Q: What chemical problem does this site pose?

A: The target, a PRD domain-containing protein from Chloroflexota, presents helices and loops where aromatic and aliphatic side chains lie among charged ones. A binder must cover the greasy patches without stranding polar groups away from water. The structures and changes in binding described here are computed from modelled interfaces, not measured.

Q: The target sequence is: MEQDLEQRLVIFEREGLAAPAIVAFVRQILEWLEREAQCPGDEEHMGPLASHLLLALERVRRGEDLGSAWSPLVHEEASTLTVLPHLQDWAGQIRAQALQQLDLRLPAEEEDFLLLHLGALVLRGQEP

The starting 93-residue minibinder is: SEEEILKEEKKDEEHFLKLVKKYFPEKYEEAKEYVKELGEDYKNSDYKFFIFLARILRYGVEKGLFNEEQIKNLVKIILDYLFNVILIKKKQQ

Computed backbone of the complex, before any changes:
């Protein structure tokens, strides 16, 4: 994992923007995605995903449900990505691991957001 | 064209900031400054993601897909992201 991306995670924890267990979980997910998607684990490729996932998990931990309105619009965009191999499996695994490791149930709407991020990660990682 | 892309992104920014002024007026001046700062590198991935969120918000409002409470909540999500990313970038310097 690139130094600036790791620093983003450290700052999230140090500034109290997300619980330490959530930060540790997201670090694992980013490292796993770097291996599985063979995408550079750097700030430019993974920074937005890192921040989104950290904030989404922290909202769930705090009992805040702010995202349900996005679902129809995000789902429409995400549906075009289901033809890419593995993306739905990866998003589903992230949700399952959040439940298993953190006892946090990410809303189904977050799966569509994850698909958009994961699609961008895969497509951007293939750019020359 | 790049000019057309930047023009649309400006619309997304302005629409978002109008809603910030309506729902979170105490954060409007900071949000305006942070949007400007983040957009100085319009190719940066954090700016692109901010625009993606703002665009979904603008589209949904234009299509009448959200009630007032939903709009306020979506604005708060985007504000939280924006303020967080600016804080991160400042701390990385």
């Amino acid at each position: 994992m690139e130094q600036d991306l790791e620093q983003r995670l450290v700052i999230f924890e140090r500034e109290g923007l997300a619980a330490p267990a959530i930060v540790a979980f997201v670090r694992q997910i980013l490292e796993w995605l770097e291996r599985e998607a063979q995408c550079p684990g750097d700030e430019e490729h993974m920074g937005p995903l890192a921040s989104h996932l950290l904030l989404a998990l922290e909202r769930v931990r705090r009992g805040e449900d702010l995202g349900s309105a996005w679902s129809p619009l995000v789902h429409e965009e995400a549906s075009t990505l289901t033809v890419l191999p593995h993306l739905q499996d990866w998003a589903g695994q992230i949700r399952a691991q959040a439940l298993q490791q953190l006892d946090l149930r990410l809303p189904a709407e977050e799966e569509d957001f994850l698909l958009l991020h994961l699609g961008a990660l895969v497509l951007r990682g293939q750019e020359p | 064209s790049e000019e057309e892309i930047l023009k649309e992104e400006k619309k997304d920014e302005e629409h978002f900031l109008k809603l910030v002024k309506k729902y979170f007026p105490e954060k409007y001046e900071e949000a305006k400054e942070y949007v400007k700062e983040l957009g100085e590198d319009y190719k940066n991935s954090d700016y692109k993601f901010f625009i993606f969120l703002a665009r979904i918000l603008r589209y949904g409002v234009e299509k009448g897909l959200f009630n007032e409470e939903q709009i306020k909540n979506l604005v708060k999500i985007i504000l939280d992201y924006l303020f967080n990313v600016i804080l991160i970038k400042k701390k990385q310097q």

What does D46→M do to this binder?

A: Binder D46, in helix 3, forms a salt bridge with target R8 near the like-charged E43. The replacement is disfavored by the calculation. Methionine lies against target E43, G47 and P48, which apparently does not repay the lost charge pair.

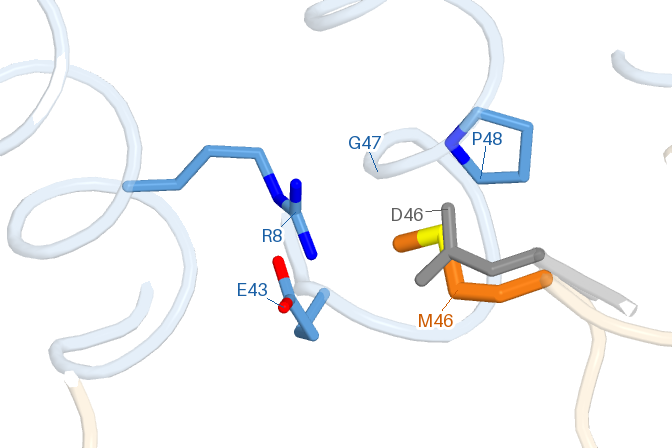
D46→M, with the old side chain gray, the new one orange, and target R8, E43, G47 and P48 blue. Here and below, any dashes link polar atoms that lie close in one sampled model; the text goes by what most predictions agree on, which may be fewer bonds.

Q: And D46→P?

A: This removes the same bridge to target R8 and is predicted to be severely damaging. No reliable binding arrangement emerges; proline may distort the helix as well as deleting the charge.

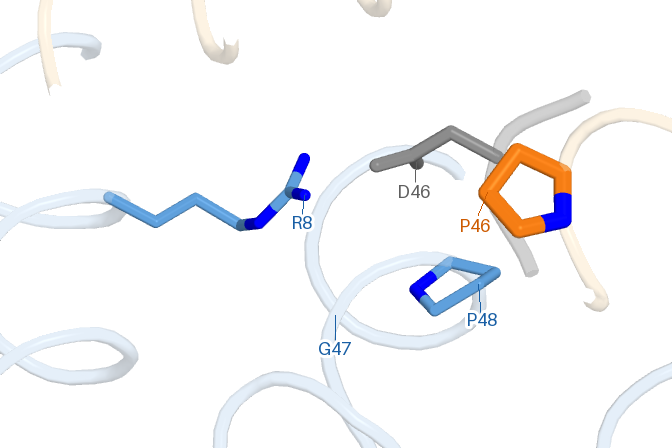
D46→P beside target R8, G47 and P48.

Q: What about D80→R?

A: Binder D80, in helix 4, only grazes target L55. The variant is strongly disfavored and cannot be placed with confidence. That slight contact does not explain the result.

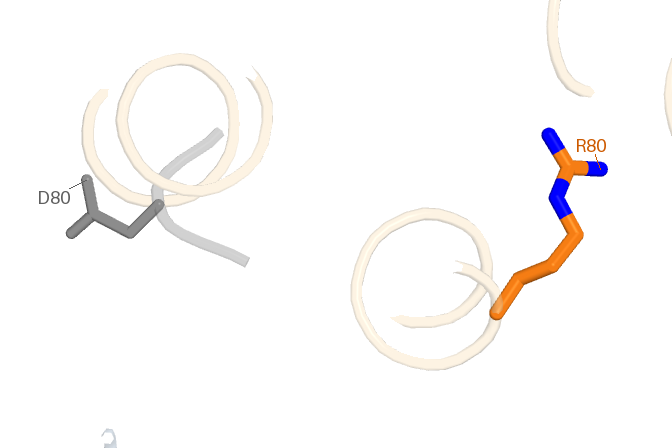
D80→R, laid onto the earlier design's pose.

Q: How does D46→E fare?

A: It keeps the charge that pairs with target R8. The calculation strongly disfavors it, and the complex becomes uncertain. Taken with methionine and proline, this suggests that the position needs aspartate's short reach as well as its charge.

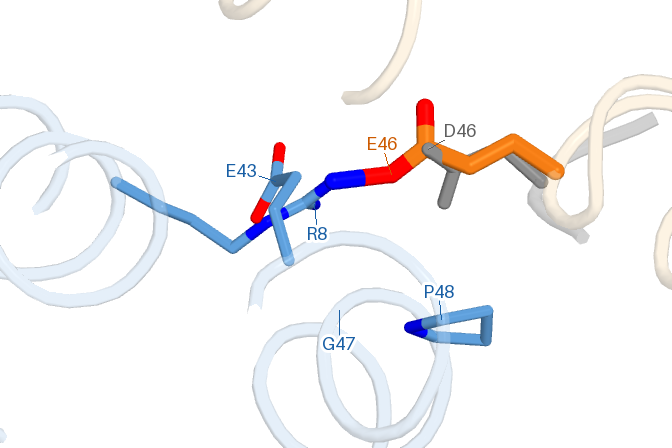
D46→E near target R8, E43, G47 and P48.

Q: What happens with F49→Q?

A: Binder F49, in helix 3, rests on target P48 and H117. The replacement is predicted to be tolerated, without displacing the start as the current lead. Glutamine keeps both contacts and hydrogen-bonds to H117, perhaps offsetting the loss of the ring.

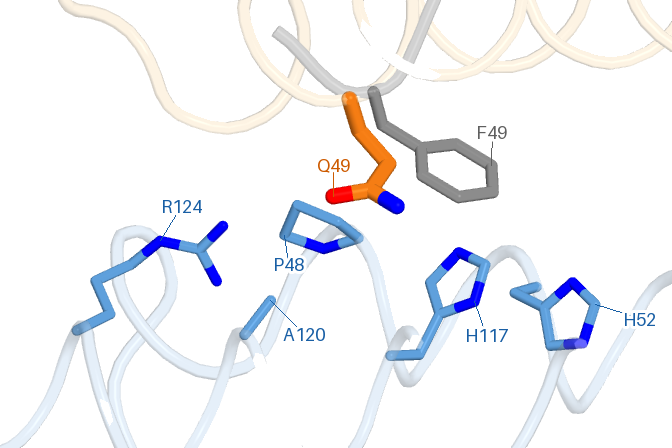
F49→Q with target P48, H52 and H117.

Q: And S45→Y?

A: Binder S45, in helix 3, touches target E44 and P48 and hydrogen-bonds to the E44 backbone. Tyrosine is disfavored. It reaches target P48 and A120 but gives up that bond, which probably requires a hydroxyl close to the helix.

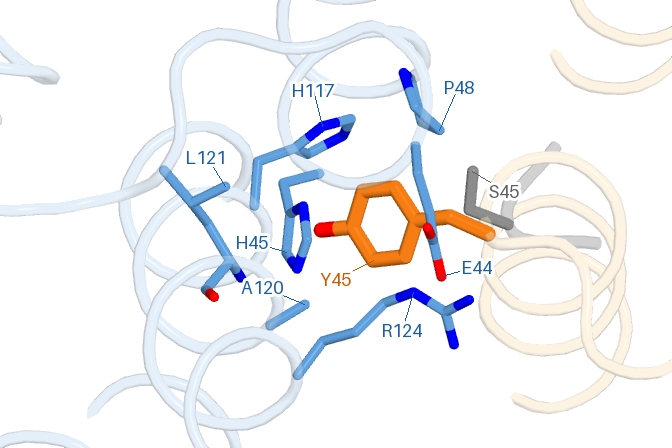
S45→Y near target E44, P48 and A120.

Q: What about Y81→V?

A: Binder Y81, in helix 4, lies against target S51. The replacement is predicted to be damaging. Valine merely brushes target L55 and seems too short to span the gap.

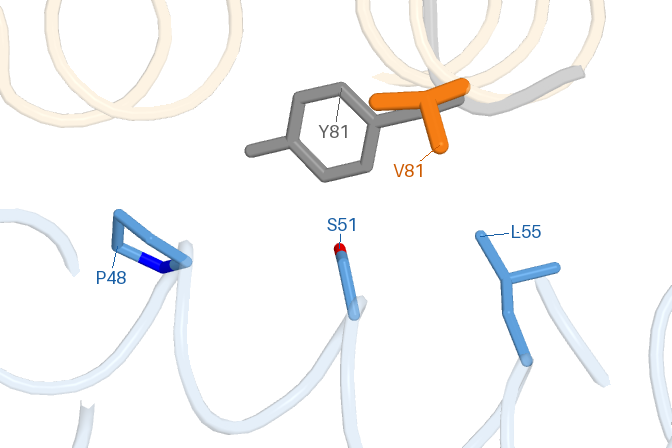
Y81→V with target P48, S51 and L55.

Q: And L87→V?

A: Binder L87, in helix 4, meets L17 in a target loop. The calculation disfavors this variant. Valine holds no lasting target contact, so leucine's extra length likely matters.

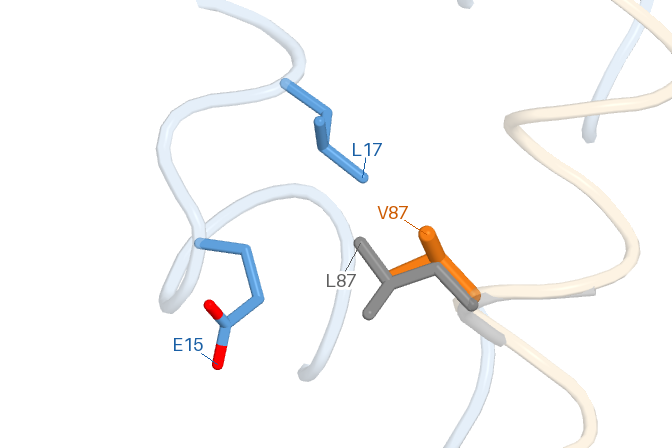
L87→V beside target E15 and L17.

Q: What does F49→Y do?

A: It adds a hydroxyl to the ring resting on target P48 and H117. This is strongly favored by the calculation and becomes the current lead. Tyrosine retains those contacts, adds target H52, and hydrogen-bonds to both histidines. Histidine nitrogens need polar partners when covered, and tyrosine plausibly provides one while preserving the aromatic packing that glutamine lacks.

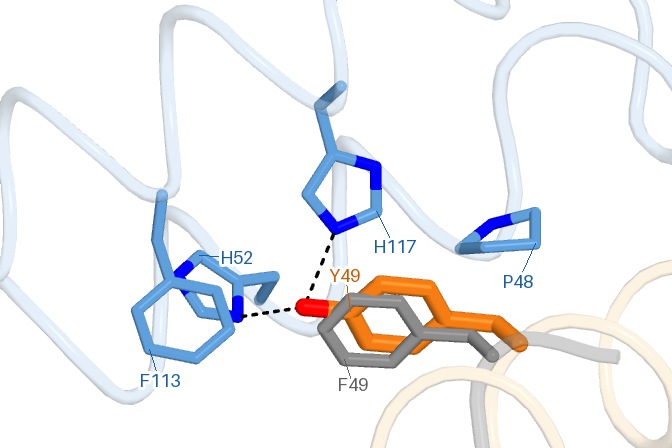
F49→Y among target P48, H52, F113 and H117.

Q: With Y49 in place, what about I56→K?

A: Binder I56, in helix 3, touches target W70 and L73. Lysine is predicted to be highly advantageous and joins the current lead. It stays against W70 and forms a salt bridge with target E77. Its carbon chain and charged tip appear well matched to a greasy patch bordered by an acid.

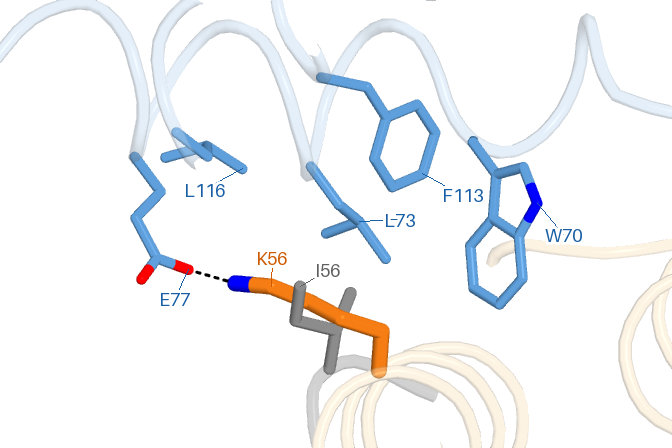
I56→K with target W70, L73 and E77.

Q: How does D46→E/L53→A/I88→K compare?

A: Binder D46 pairs with target R8, L53 in helix 3 meets target F113, and I88 in helix 4 sits against target R8, I11 and F12. The combination is strongly disfavored, with no dependable model of the complex. Glutamate at 46 is already damaging alone; shrinking L53 and putting lysine beside an arginine may add to the cost.

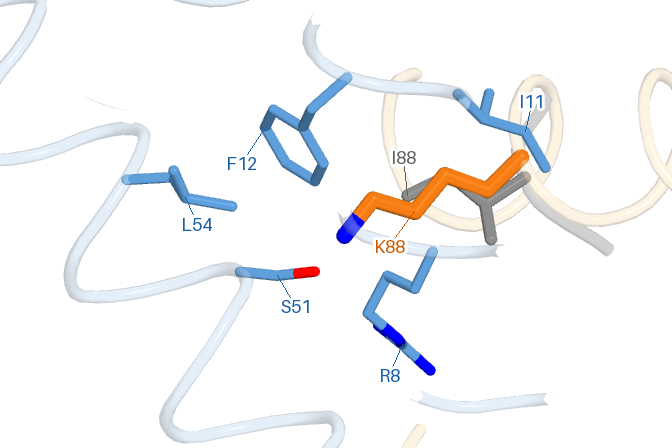
I88→K, laid onto the earlier design's pose, near target R8, I11 and F12.

Q: And I77→R/N84→H/Q92→I?

A: All lie in helix 4. Binder I77 touches target R59 and L66, and N84 touches target F12 and L55. Binder Q92 meets target Q7 and hydrogen-bonds to E43 and the D4 backbone. The variant is predicted to be damaging.

Arginine forms salt bridges with target D65 and E109 and bonds to the L66 backbone, but sits near the positive R59. Histidine adds target L17, while isoleucine rests on target Q7 and I11 without hydrogen bonds. Repulsion and lost bonds may outweigh the gains, though no single replacement can be blamed.

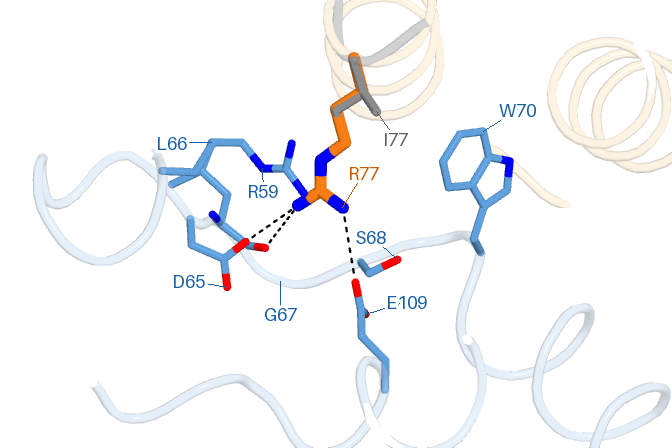
I77→R among target R59, D65, L66 and E109.

Q: What about L53→Y alone?

A: Binder L53 leans on target F113. The calculation strongly disfavors tyrosine here, although it keeps that contact and hydrogen-bonds to target H52. The contacts leave this unexplained; possibly the ring crowds a histidine already engaged by binder Y49.

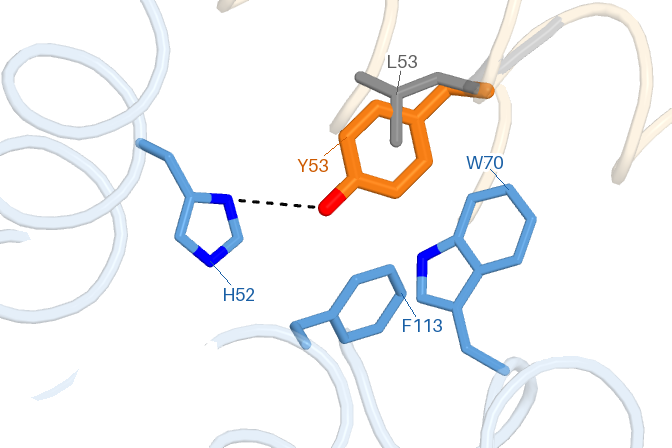
L53→Y with target H52, W70 and F113.

Q: And F52→N/L53→V/L87→R?

A: In the current lead, F52 in helix 3 touches target E77 and L116, L53 meets target F113, and L87 meets target E15 and L17. The set is disfavored. Valine contacts target W70 and F113, and arginine adds a salt bridge to E15, but asparagine has no stable partner and binder Y49 loses its bond to target H117. The losses along helix 3 may exceed what the bridge returns.

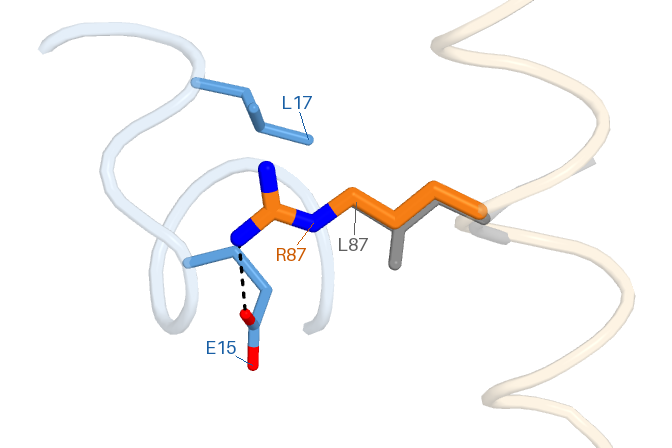
L87→R beside target E15 and L17.

Q: What happens with S45→Y/Y81→T/I88→W?

A: Binder S45 bonds to the target E44 backbone, Y81 covers target S51 and L55, and I88 meets target R8, I11 and F12. This variant is predicted to be severely damaging, and its placement is unresolved. It repeats a disfavored tyrosine, shortens position 81 again and adds bulk at 88, any of which could contribute.

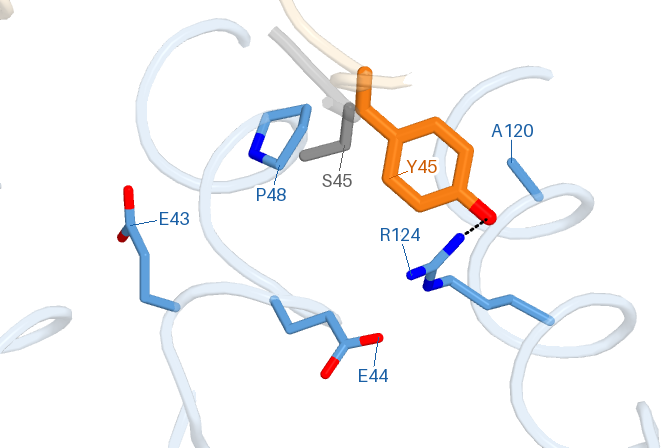
S45→Y with target E43, E44, P48 and A120.

Q: And I77→Q/N84→A/I88→V?

A: Binder I77 lies against target R59 and L66, N84 against target F12 and L55, and I88 against target R8, I11 and F12. The combination is favored by the calculation, and all three enter the current lead.

Glutamine keeps R59 and hydrogen-bonds to target W70, alanine retains F12, and valine keeps isoleucine's partners. Elsewhere, binder K56 leaves target W70 and bonds to the L73 backbone, while binder Y59 and L65 lose touch with L73. Smaller side chains may let the helices settle differently, but the credit belongs to the set.

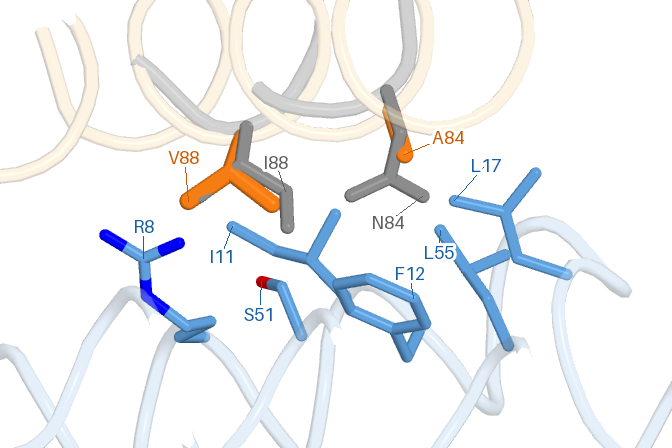
I88→V and N84→A near target R8, I11, F12 and L55.

Q: What does Q92→H do?

A: Binder Q92 touches target Q7 and bonds to E43 and the D4 backbone. Histidine is predicted to be tolerated, leaving the current lead unchanged. It touches and hydrogen-bonds to target D4, apparently exchanging one polar arrangement for a comparable one.

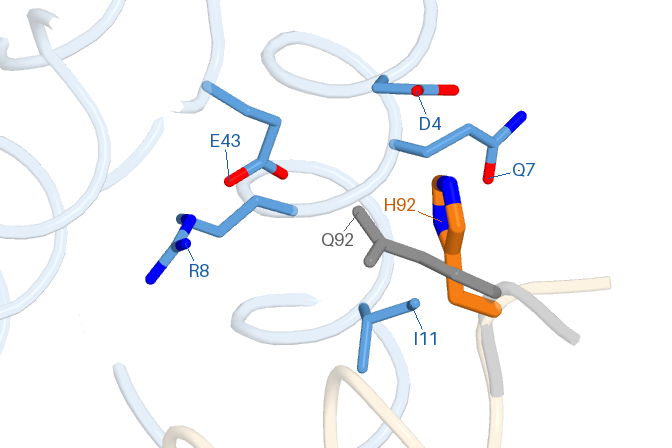
Q92→H beside target D4, Q7 and E43.

Q: And E69→L/L74→I/K91→R?

A: In helix 4, E69 skims target L66, L74 rests on target A69 and W70, and K91 touches target I11 while pairing with E15. The calculation is essentially indifferent, so these are not retained. Leucine finds no steady partner, while isoleucine and arginine reproduce their predecessors' contacts, which probably accounts for the even result.

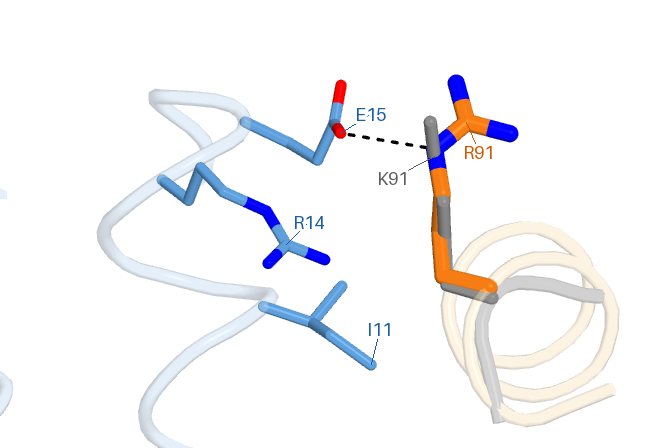
K91→R with target I11, R14 and E15.

Q: How does F66→L/I78→A/Q92→R fare?

A: Binder F66, in a loop, touches target A69 and L73; I78, in helix 4, meets target W70; and Q92 engages target D4, Q7 and E43. The set is predicted to be tolerated but is not carried forward. Leucine keeps only L73, and alanine loses W70. Arginine bonds to Q7 and the D4 backbone and pairs with E43, though close to the target's positive R8. Polar gains may balance the lost packing.

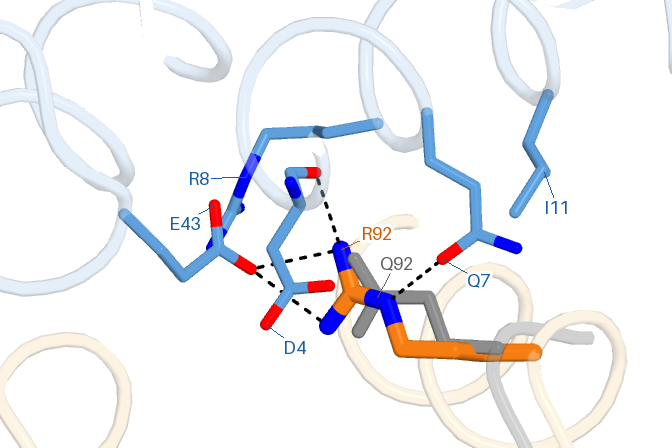
Q92→R among target D4, Q7, R8 and E43.

Q: Which design ranks highest overall?

A: The variant carrying F49→Y/I56→K/I77→Q/N84→A/I88→V is strongly favored over the start, and its interface is predicted with confidence.

Its sequence is: SEEEILKEEKKDEEHFLKLVKKYFPEKYEEAKEYVKELGEDYKNSDYKYFIFLARKLRYGVEKGLFNEEQIKNLVKQILDYLFAVILVKKKQQ

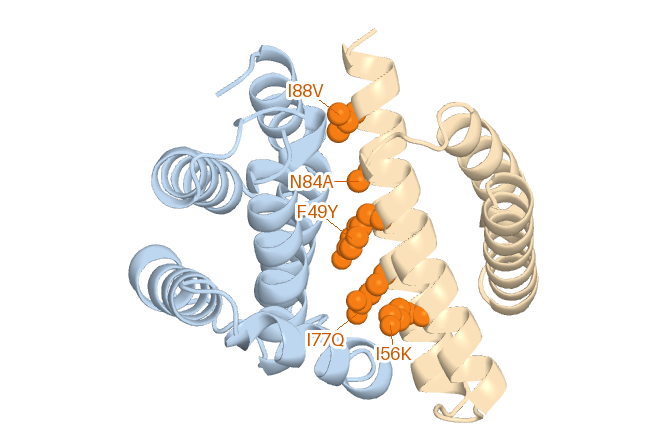
The whole complex, with the target pale blue, the binder pale orange, and side chains that differ from the start as orange spheres.

Q: What does this target want from a binder?

A: Along binder helix 3, the predictions favor tyrosine at 49 for target H52 and H117, and lysine at 56 for target E77, each supported by a single replacement. They also favor keeping serine at 45 for target E44, aspartate at 46 for target R8, and leucine at 53 against target F113.

Along helix 4, they favor the reach of tyrosine at 81 and leucine at 87. Glutamine at 77, facing target W70, and small nonpolar residues at 84 and 88, facing target F12, are supported as a group. Position 92 accepts several polar side chains.

They argue against replacing binder D46, even with glutamate, and against tyrosine at 45 or 53, arginine at 80, and valine at 81 or 87. An added hydrogen bond or salt bridge does not guarantee better predicted binding: the clearest gains pair a new polar partner with retained nonpolar contact.